# Tuning a minibinder against a TlpA family reductase

The target is a TlpA family protein disulfide reductase from an unclassified Alistipes.

Target sequence: MKKIIVITGILLLAFSGVKAQQLINGEKAPELKLSEWISKNQLQSGKPTLIEFFFSRSDLSMKRLPTVDDFARNYGKKLNVVVIGCETKDKIQSVMDGKGYAFAVAVDNEHKTFTAYGAQFVPYGVLLDARGKVLWFGNSSKFGAEELKKTLEWE

Starting binder sequence: SEEEEREEADGEFSLTFDLFESDFRREAREAGLSEEEIEARIRALEARREALRRLYRRLFRAYGKRGGLQLVYRRIQAAMRAVVQQ

The two are predicted to dock like this:
Amino acid sequence: MKKIIVITGILLLAFSGVKAQQLINGEKAPELKLSEWISKNQLQSGKPTLIEFFFSRSDLSMKRLPTVDDFARNYGKKLNVVVIGCETKDKIQSVMDGKGYAFAVAVDNEHKTFTAYGAQFVPYGVLLDARGKVLWFGNSSKFGAEELKKTLEWE
Amino acid sequence: SEEEEREEADGEFSLTFDLFESDFRREAREAGLSEEEIEARIRALEARREALRRLYRRLFRAYGKRGGLQLVYRRIQAAMRAVVQQ
């Protein structure tokens, strides 16, 4: 009984602390602690970064990818665009193979970056300025080119 | 359709469940639980997977499209937490 109560208490405290993580607009985003890269890692410092969190078993997440691809194709000179999946490398690779997507692709199968960025649902996006500070985060299903340009103050 | 919404909810549940399990393993190791105890609690969680999926479907139908996704995730997280804290 005493050991069970202590273990339960420890788990409650640890879980509460970790699960309270959310991004804060204007603050530096957590470091990208990724398991590996599938595509060439082309993230350049000094550019804003759009991150899309991806899960292949979500139809909405799959439907989001063409829009993210358009961002990479149209704005890749001025914007880093990366898609991060929480599945195994092989699963993410099988989804991406043959599609010719222009965005960078990374694996977070230990969920460290998903957790640190507060990615509790998909489609979920994060936009960082050139210094790595959070400009926007949230449900990315309605975040199109107009919203992207407005948020980055591109006119 | 109802079937497409159900499949969507099932996909979202699978993400939530996988993230919870991964987070639990990491945090339990950091808290000093043995691998044997961690596995026992994961088995308890997996034994409740189907019941949790049905709960998620009900919550998703009730709140998911009304902008209540955070409420849905908080409720399912609390349920999974109760299972591993036995």

All structures and effects on binding described here are computer predictions, not laboratory measurements.

## Design 1

Changing the binder with Glu12Gln, Tyr73Phe and Gln85Thr is predicted to be very helpful. The starting binder has no reliable placement on the target, whereas this one settles into a defined position. In helix 1, Gln12 lies against the target's Val122 and hydrogen bonds to its backbone. In helix 3, Phe73 rests on the target's Gln120, and Thr85 on its Leu12.

Removing a charge and a hydroxyl may make these surfaces easier to bury, but the three contributions cannot be separated. This design becomes the parent sequence, on which further changes are made.

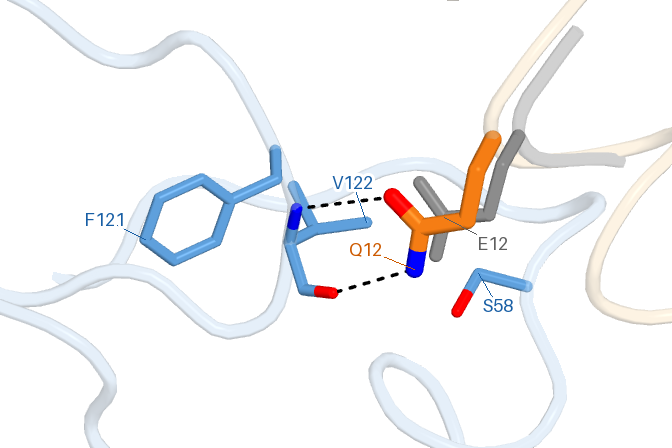
Glu12Gln near the target's Ser58, Phe121 and Val122, with the old side chain in gray, the new one in orange and target residues in blue. In every panel, a dashed line is a polar contact in that particular model; the description keeps to bonds found in a majority of the models.

## Design 2

Val84Met, in helix 3, is predicted to be harmless, with no clear gain. Valine only grazes the target's Leu12, and the longer methionine finds no lasting partner, so there is probably little at stake here. The binder's Glu27 adds a hydrogen bond to the backbone of target Phe15, without evident benefit. The parent sequence keeps Val84.

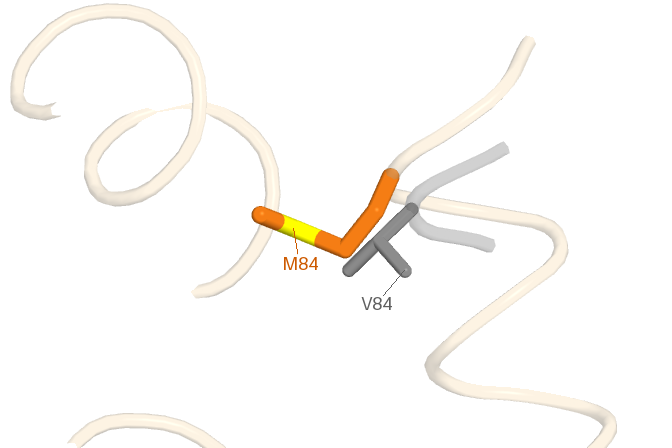
Val84Met, with no target residue near enough to be drawn.

## Design 3

Leu15Val, in helix 1, is predicted to be very harmful. Leucine fits among the target's Phe55, Phe114, Phe121 and Val122, while valine reaches only Phe55. Both side chains are hydrophobic, but valine is a carbon shorter and branches next to the backbone, so it probably leaves this pocket underfilled. A new hydrogen bond from binder Arg81 to the backbone of target Phe15 does not compensate. Leu15 stays.

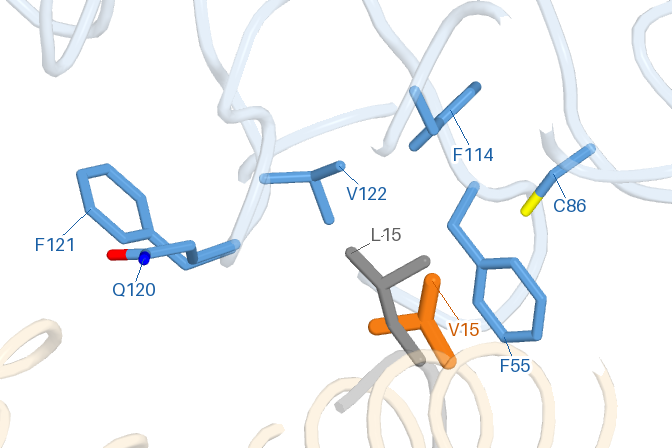
Leu15Val among the target's Phe55, Phe114, Phe121 and Val122.

## Design 4

Together, Leu15Glu, Ser22Arg and Leu33Phe are predicted to be very harmful. The binder can no longer be placed reliably. In the parent sequence, Leu15 fills its pocket, Ser22 in helix 1 hydrogen bonds to the target's His111, and Leu33, in a loop, touches the target's Leu11.

Burying a carboxylate among phenylalanines is costly, and even valine fares badly there, so Leu15Glu is the likeliest cause. The two bulkier substitutions may also contribute. None is kept.

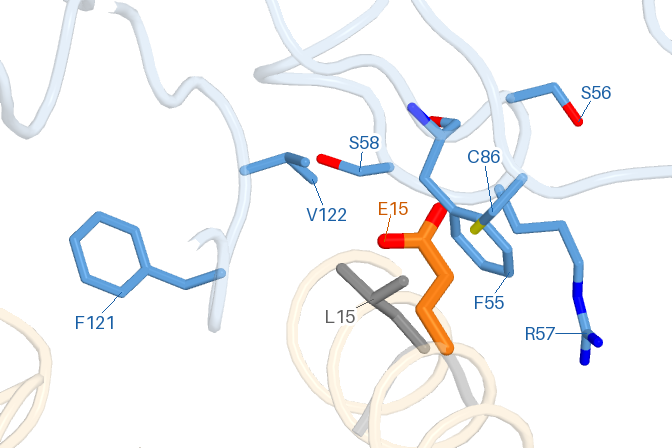
Leu15Glu, laid onto the parent's pose, near the target's Phe55, Phe121 and Val122.

## Design 5

The helix 1 changes Glu8Asp, Phe24Val and Arg26Gln are predicted to be very harmful as a set. Glu8 normally hydrogen bonds to the target's Ser58 and to the backbone of Asp59 and Leu60, at the start of a helix, where exposed amides generally suit a carboxylate. The shorter aspartate keeps only the bond to Asp59 and some packing against Leu60. Val24 gives up the target's Phe15, and Gln26 its Lys112.

The binder shifts, and although its Gln12 now bonds to target Ser58, its Asp23, Glu27 and Leu33 lose packing. Shortening three contacting side chains probably removes too much support, and the parent sequence stands.

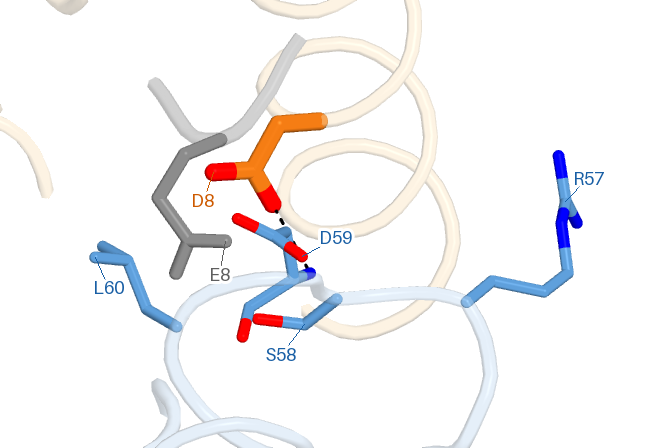
Glu8Asp beside the target's Arg57, Ser58, Asp59 and Leu60.

## Design 6

With Glu27Ala, in helix 1, the effect is predicted to be harmless, though no better. Glutamate leans on the target's Phe15, while alanine just brushes that ring and the neighboring Ala14. The binder's Arg81 and Val84 move into contact with target Phe15, which may offset the loss. The change is not carried forward.

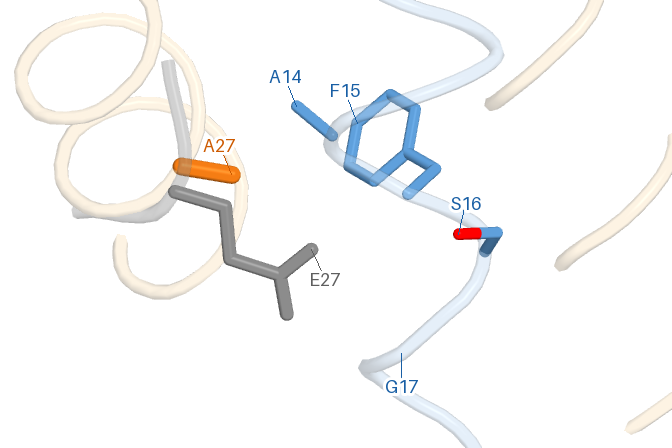
Glu27Ala near the target's Ala14 and Phe15.

## Design 7

Arg81His, in helix 3, is predicted to be harmless. Arginine hydrogen bonds to the backbone of the target's Ser16 and touches Gly17, whereas histidine lies against the target's Phe15 and Val18. Trading a polar contact for ring packing appears to be an even exchange, so the parent sequence retains Arg81.

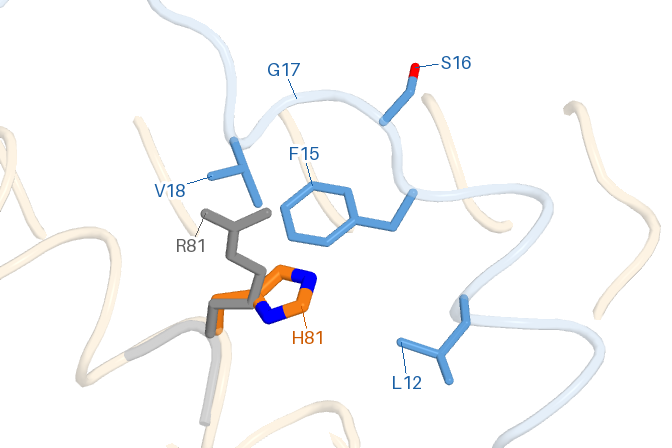
Arg81His alongside the target's Phe15, Ser16, Gly17 and Val18.

## Design 8

Combining Glu8His, Asp23Met and Phe24Tyr in helix 1 is predicted to be harmful. His8 still touches the target's Leu60 but makes none of glutamate's hydrogen bonds. Met23 loses the bond and packing that aspartate has with target Thr115, and Tyr24 leaves target Phe15.

The binder moves, breaking the bond from its Ser14 to target Arg57 and loosening its Glu27 and Leu33. The two lost carboxylates plausibly help hold the helix in register, though neither is tested alone. All three changes are dropped.

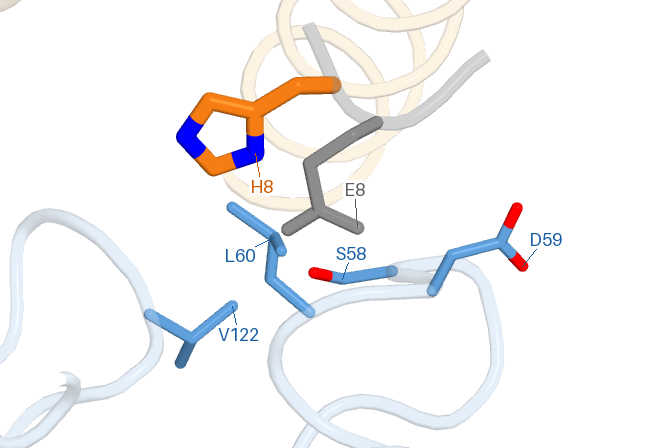
Glu8His near the target's Ser58, Asp59 and Leu60.

## Design 9

Phe60Tyr, in helix 2, is predicted to be helpful. Phenylalanine has no persistent target contact, and tyrosine, longer by a hydroxyl, only just reaches the target's Leu60. Elsewhere, binder Arg81 comes to rest on target Phe15. These small differences do not really explain the gain. Tyr60 joins the parent sequence.

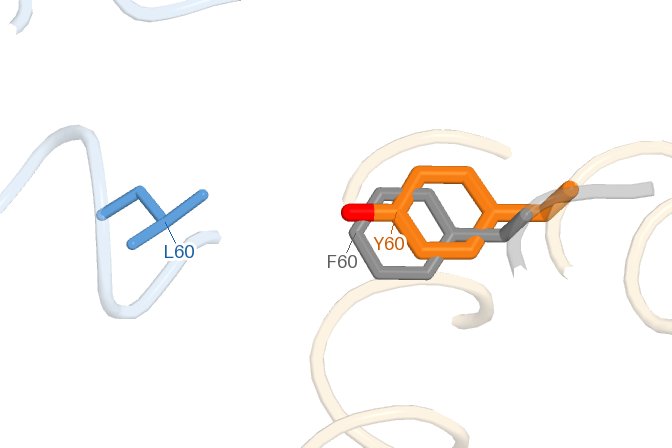
Phe60Tyr next to the target's Leu60.

## Design 10

The pair Leu19Ile and Gln70Arg is predicted to be helpful. In helix 3, Gln70 only skims the target's Gln22, Gln120 and Phe121. Arg70 hydrogen bonds to the target's Gln120, Tyr124 and Gly118 backbone, and also lies against Phe121. Arginine suits such a site because its long stem can pack on a ring while its tip donates several hydrogen bonds.

In helix 1, Ile19 keeps leucine's contact with target His111 but loses Phe114. Arg70 therefore seems the likelier source of the gain, although it is not isolated. Both changes enter the parent sequence.

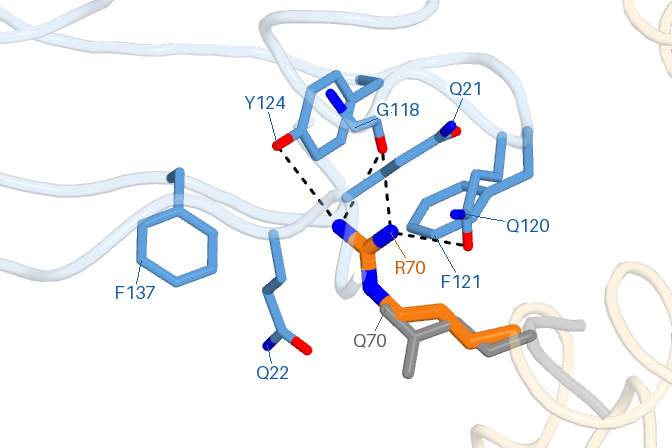
Gln70Arg among the target's Gly118, Gln120, Phe121 and Tyr124.

## Design 11

Introducing Ile19Pro and Glu37Lys is predicted to be very harmful. Pro19 loses the target's His111, and Lys37, in helix 2, loses a faint contact with the target's Ile7. The binder shifts, its Ser22 separates from target His111, and its Glu8 no longer bonds to target Ser58.

Proline lacks the amide hydrogen that a helix needs, so it probably distorts helix 1, which carries much of the interface. The charge reversal may add to the damage. Neither change is adopted.

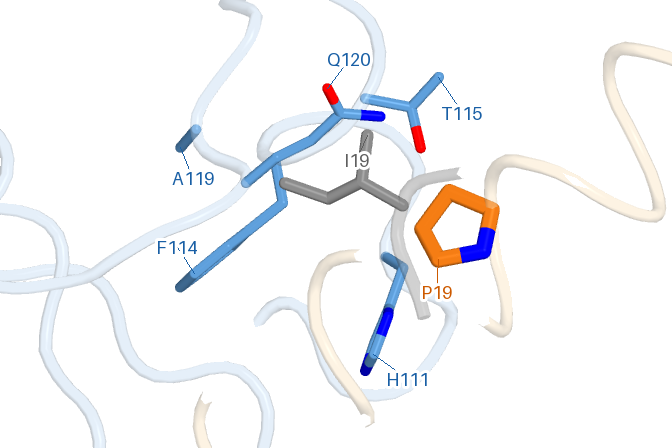
Ile19Pro near the target's His111, Phe114 and Thr115.

## Design 12

Ser22Thr, Arg26Ala and Ala28Ile, all in helix 1, are collectively predicted to be harmful. Thr22 preserves the hydrogen bond to the target's His111 and adds packing on Glu110. Ile28 rests on the target's Ile10, where alanine only grazes Leu11. Ala26, however, loses arginine's bond to the backbone of target Glu110 and its packing on Lys112, and binder Asp23 stops packing on target Thr115.

Losing arginine's reach may outweigh the added packing, though the changes are not tested separately. The parent sequence is unchanged.

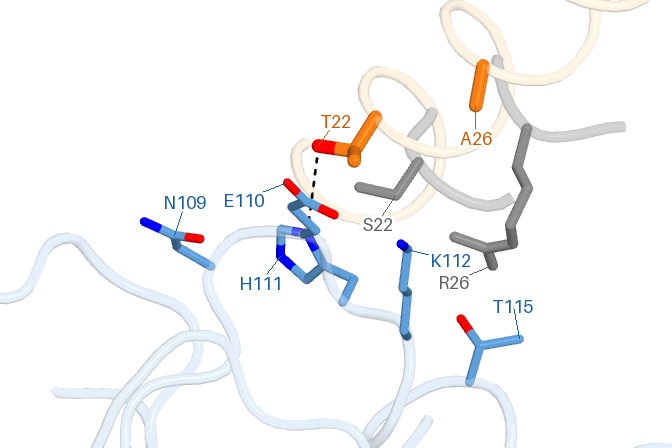
Ser22Thr and Arg26Ala facing the target's Glu110, His111, Lys112 and Thr115.

## Design 13

Ala31Tyr with Arg81Asn is predicted to be harmless, leaving the design about level. At the end of helix 1, tyrosine reaches the target's Ile4 and Ile5, whereas alanine hardly meets Ile10. Asn81 swaps packing on target Phe15 for a hydrogen bond to its backbone. As in Designs 6 and 7, rearranging contacts along the target's N-terminal stretch seems to matter little. Neither change is retained.

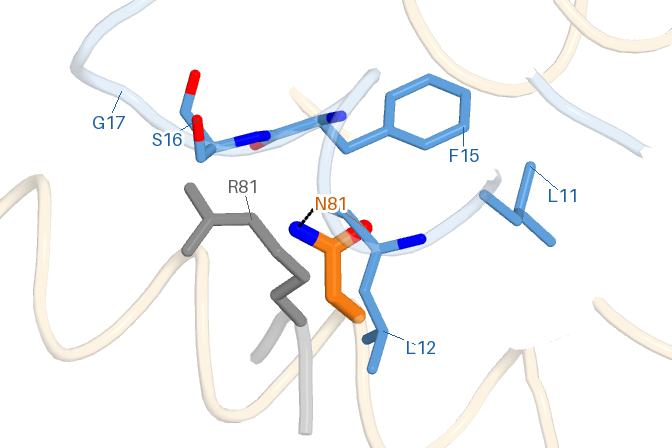
Arg81Asn near the target's Leu12, Phe15 and Ser16.

## Design 14

Making Asp23Gln and Arg70Ile together is predicted to be harmful. Gln23 loses the hydrogen bond to the target's Thr115 and scarcely touches it. Isoleucine's side chain cannot form hydrogen bonds, and all of Arg70's target contacts disappear. The binder shifts, pulling its Leu69 off target Phe121 and its Phe73 off target Gln120.

The binder's Gln12, Arg26 and Lys65 form new bonds to the target's Ser58, Thr115 and Val122 backbone, respectively, but these apparently cannot replace what is lost. Asp23 and Arg70 stay.

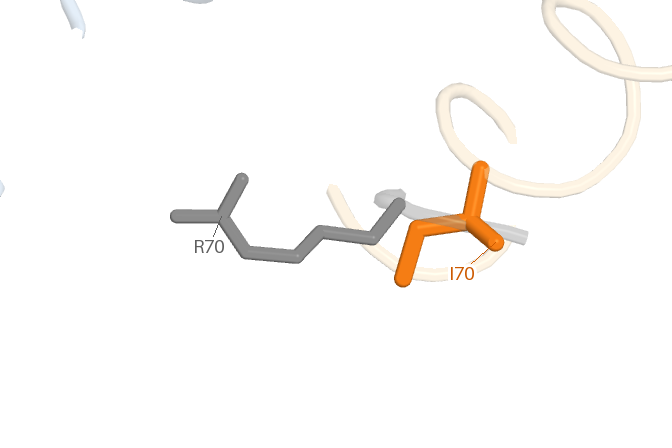
Arg70Ile, with the earlier binder laid onto the new pose and no target residue near enough to be drawn.

## Design 15

Glu8Arg and Leu69Ala are jointly predicted to be very harmful. Arg8 touches the target's Leu60 but loses every hydrogen bond that glutamate makes, as expected when a donor replaces an acceptor facing backbone amides. In helix 3, Ala69 is too short to reach the target's Phe121. Either loss could matter, and both changes are discarded.

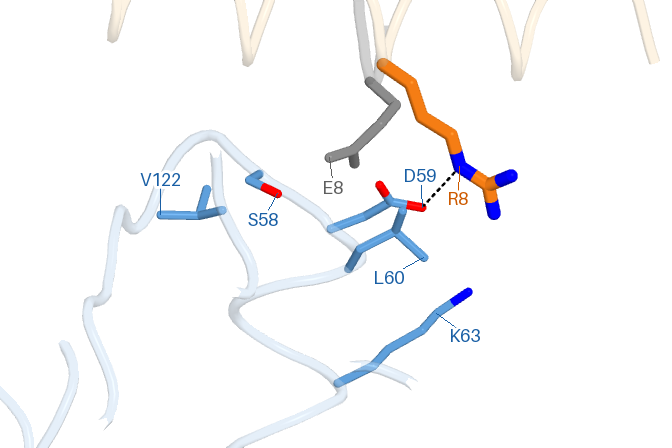
Glu8Arg near the target's Ser58, Asp59, Leu60 and Lys63.

## What this target wants from a binder

The best overall is Design 10, which carries Glu12Gln, Leu19Ile, Phe60Tyr, Gln70Arg, Tyr73Phe and Gln85Thr. It has a confidently modelled interface and is predicted to bind far better than the starting binder.

Final binder sequence: SEEEEREEADGQFSLTFDIFESDFRREAREAGLSEEEIEARIRALEARREALRRLYRRLYRAYGKRGGLRLVFRRIQAAMRAVVTQ

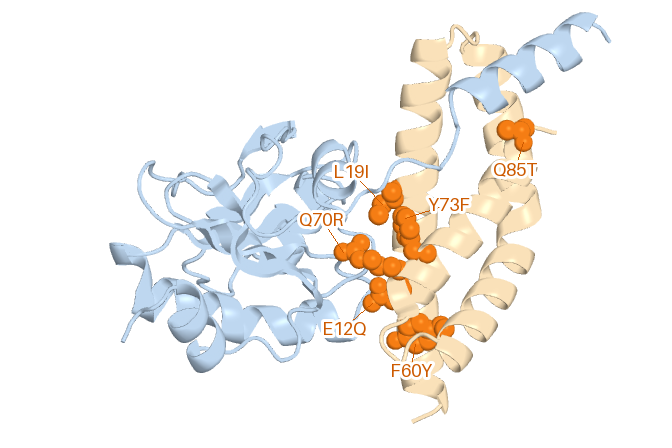
The final complex, with the target in pale blue, the binder in pale orange and side chains that differ from the start as orange spheres.

The predictions favor an unbroken helix 1 with leucine at position 15, filling the pocket formed by the target's Phe55, Phe114, Phe121 and Val122. This is the clearest preference, since Leu15Val alone is very harmful in the model. Around it, they favor polar side chains that reach specific target partners: Glu8 for Ser58 to Leu60, Gln12 for the Val122 backbone, Ser22 for His111, Asp23 for Thr115 and Arg26 for the Glu110 backbone.

On helix 3, they favor Arg70 bonding to the target's Gly118, Gln120 and Tyr124, flanked by hydrophobic Leu69 and Phe73. Apart from Leu15, these preferences rest on combined changes and are less certain. Tyr60 is favored on its own, for unclear reasons, while binder positions 27, 31, 81 and 84 tolerate the substitutions tried.

The predictions argue against a smaller or charged residue at binder position 15, proline within helix 1, and replacements that strip the hydrogen bonds of Glu8, Asp23, Arg26 or Arg70. Extra contacts with the target's N-terminal stretch bring no clear predicted reward.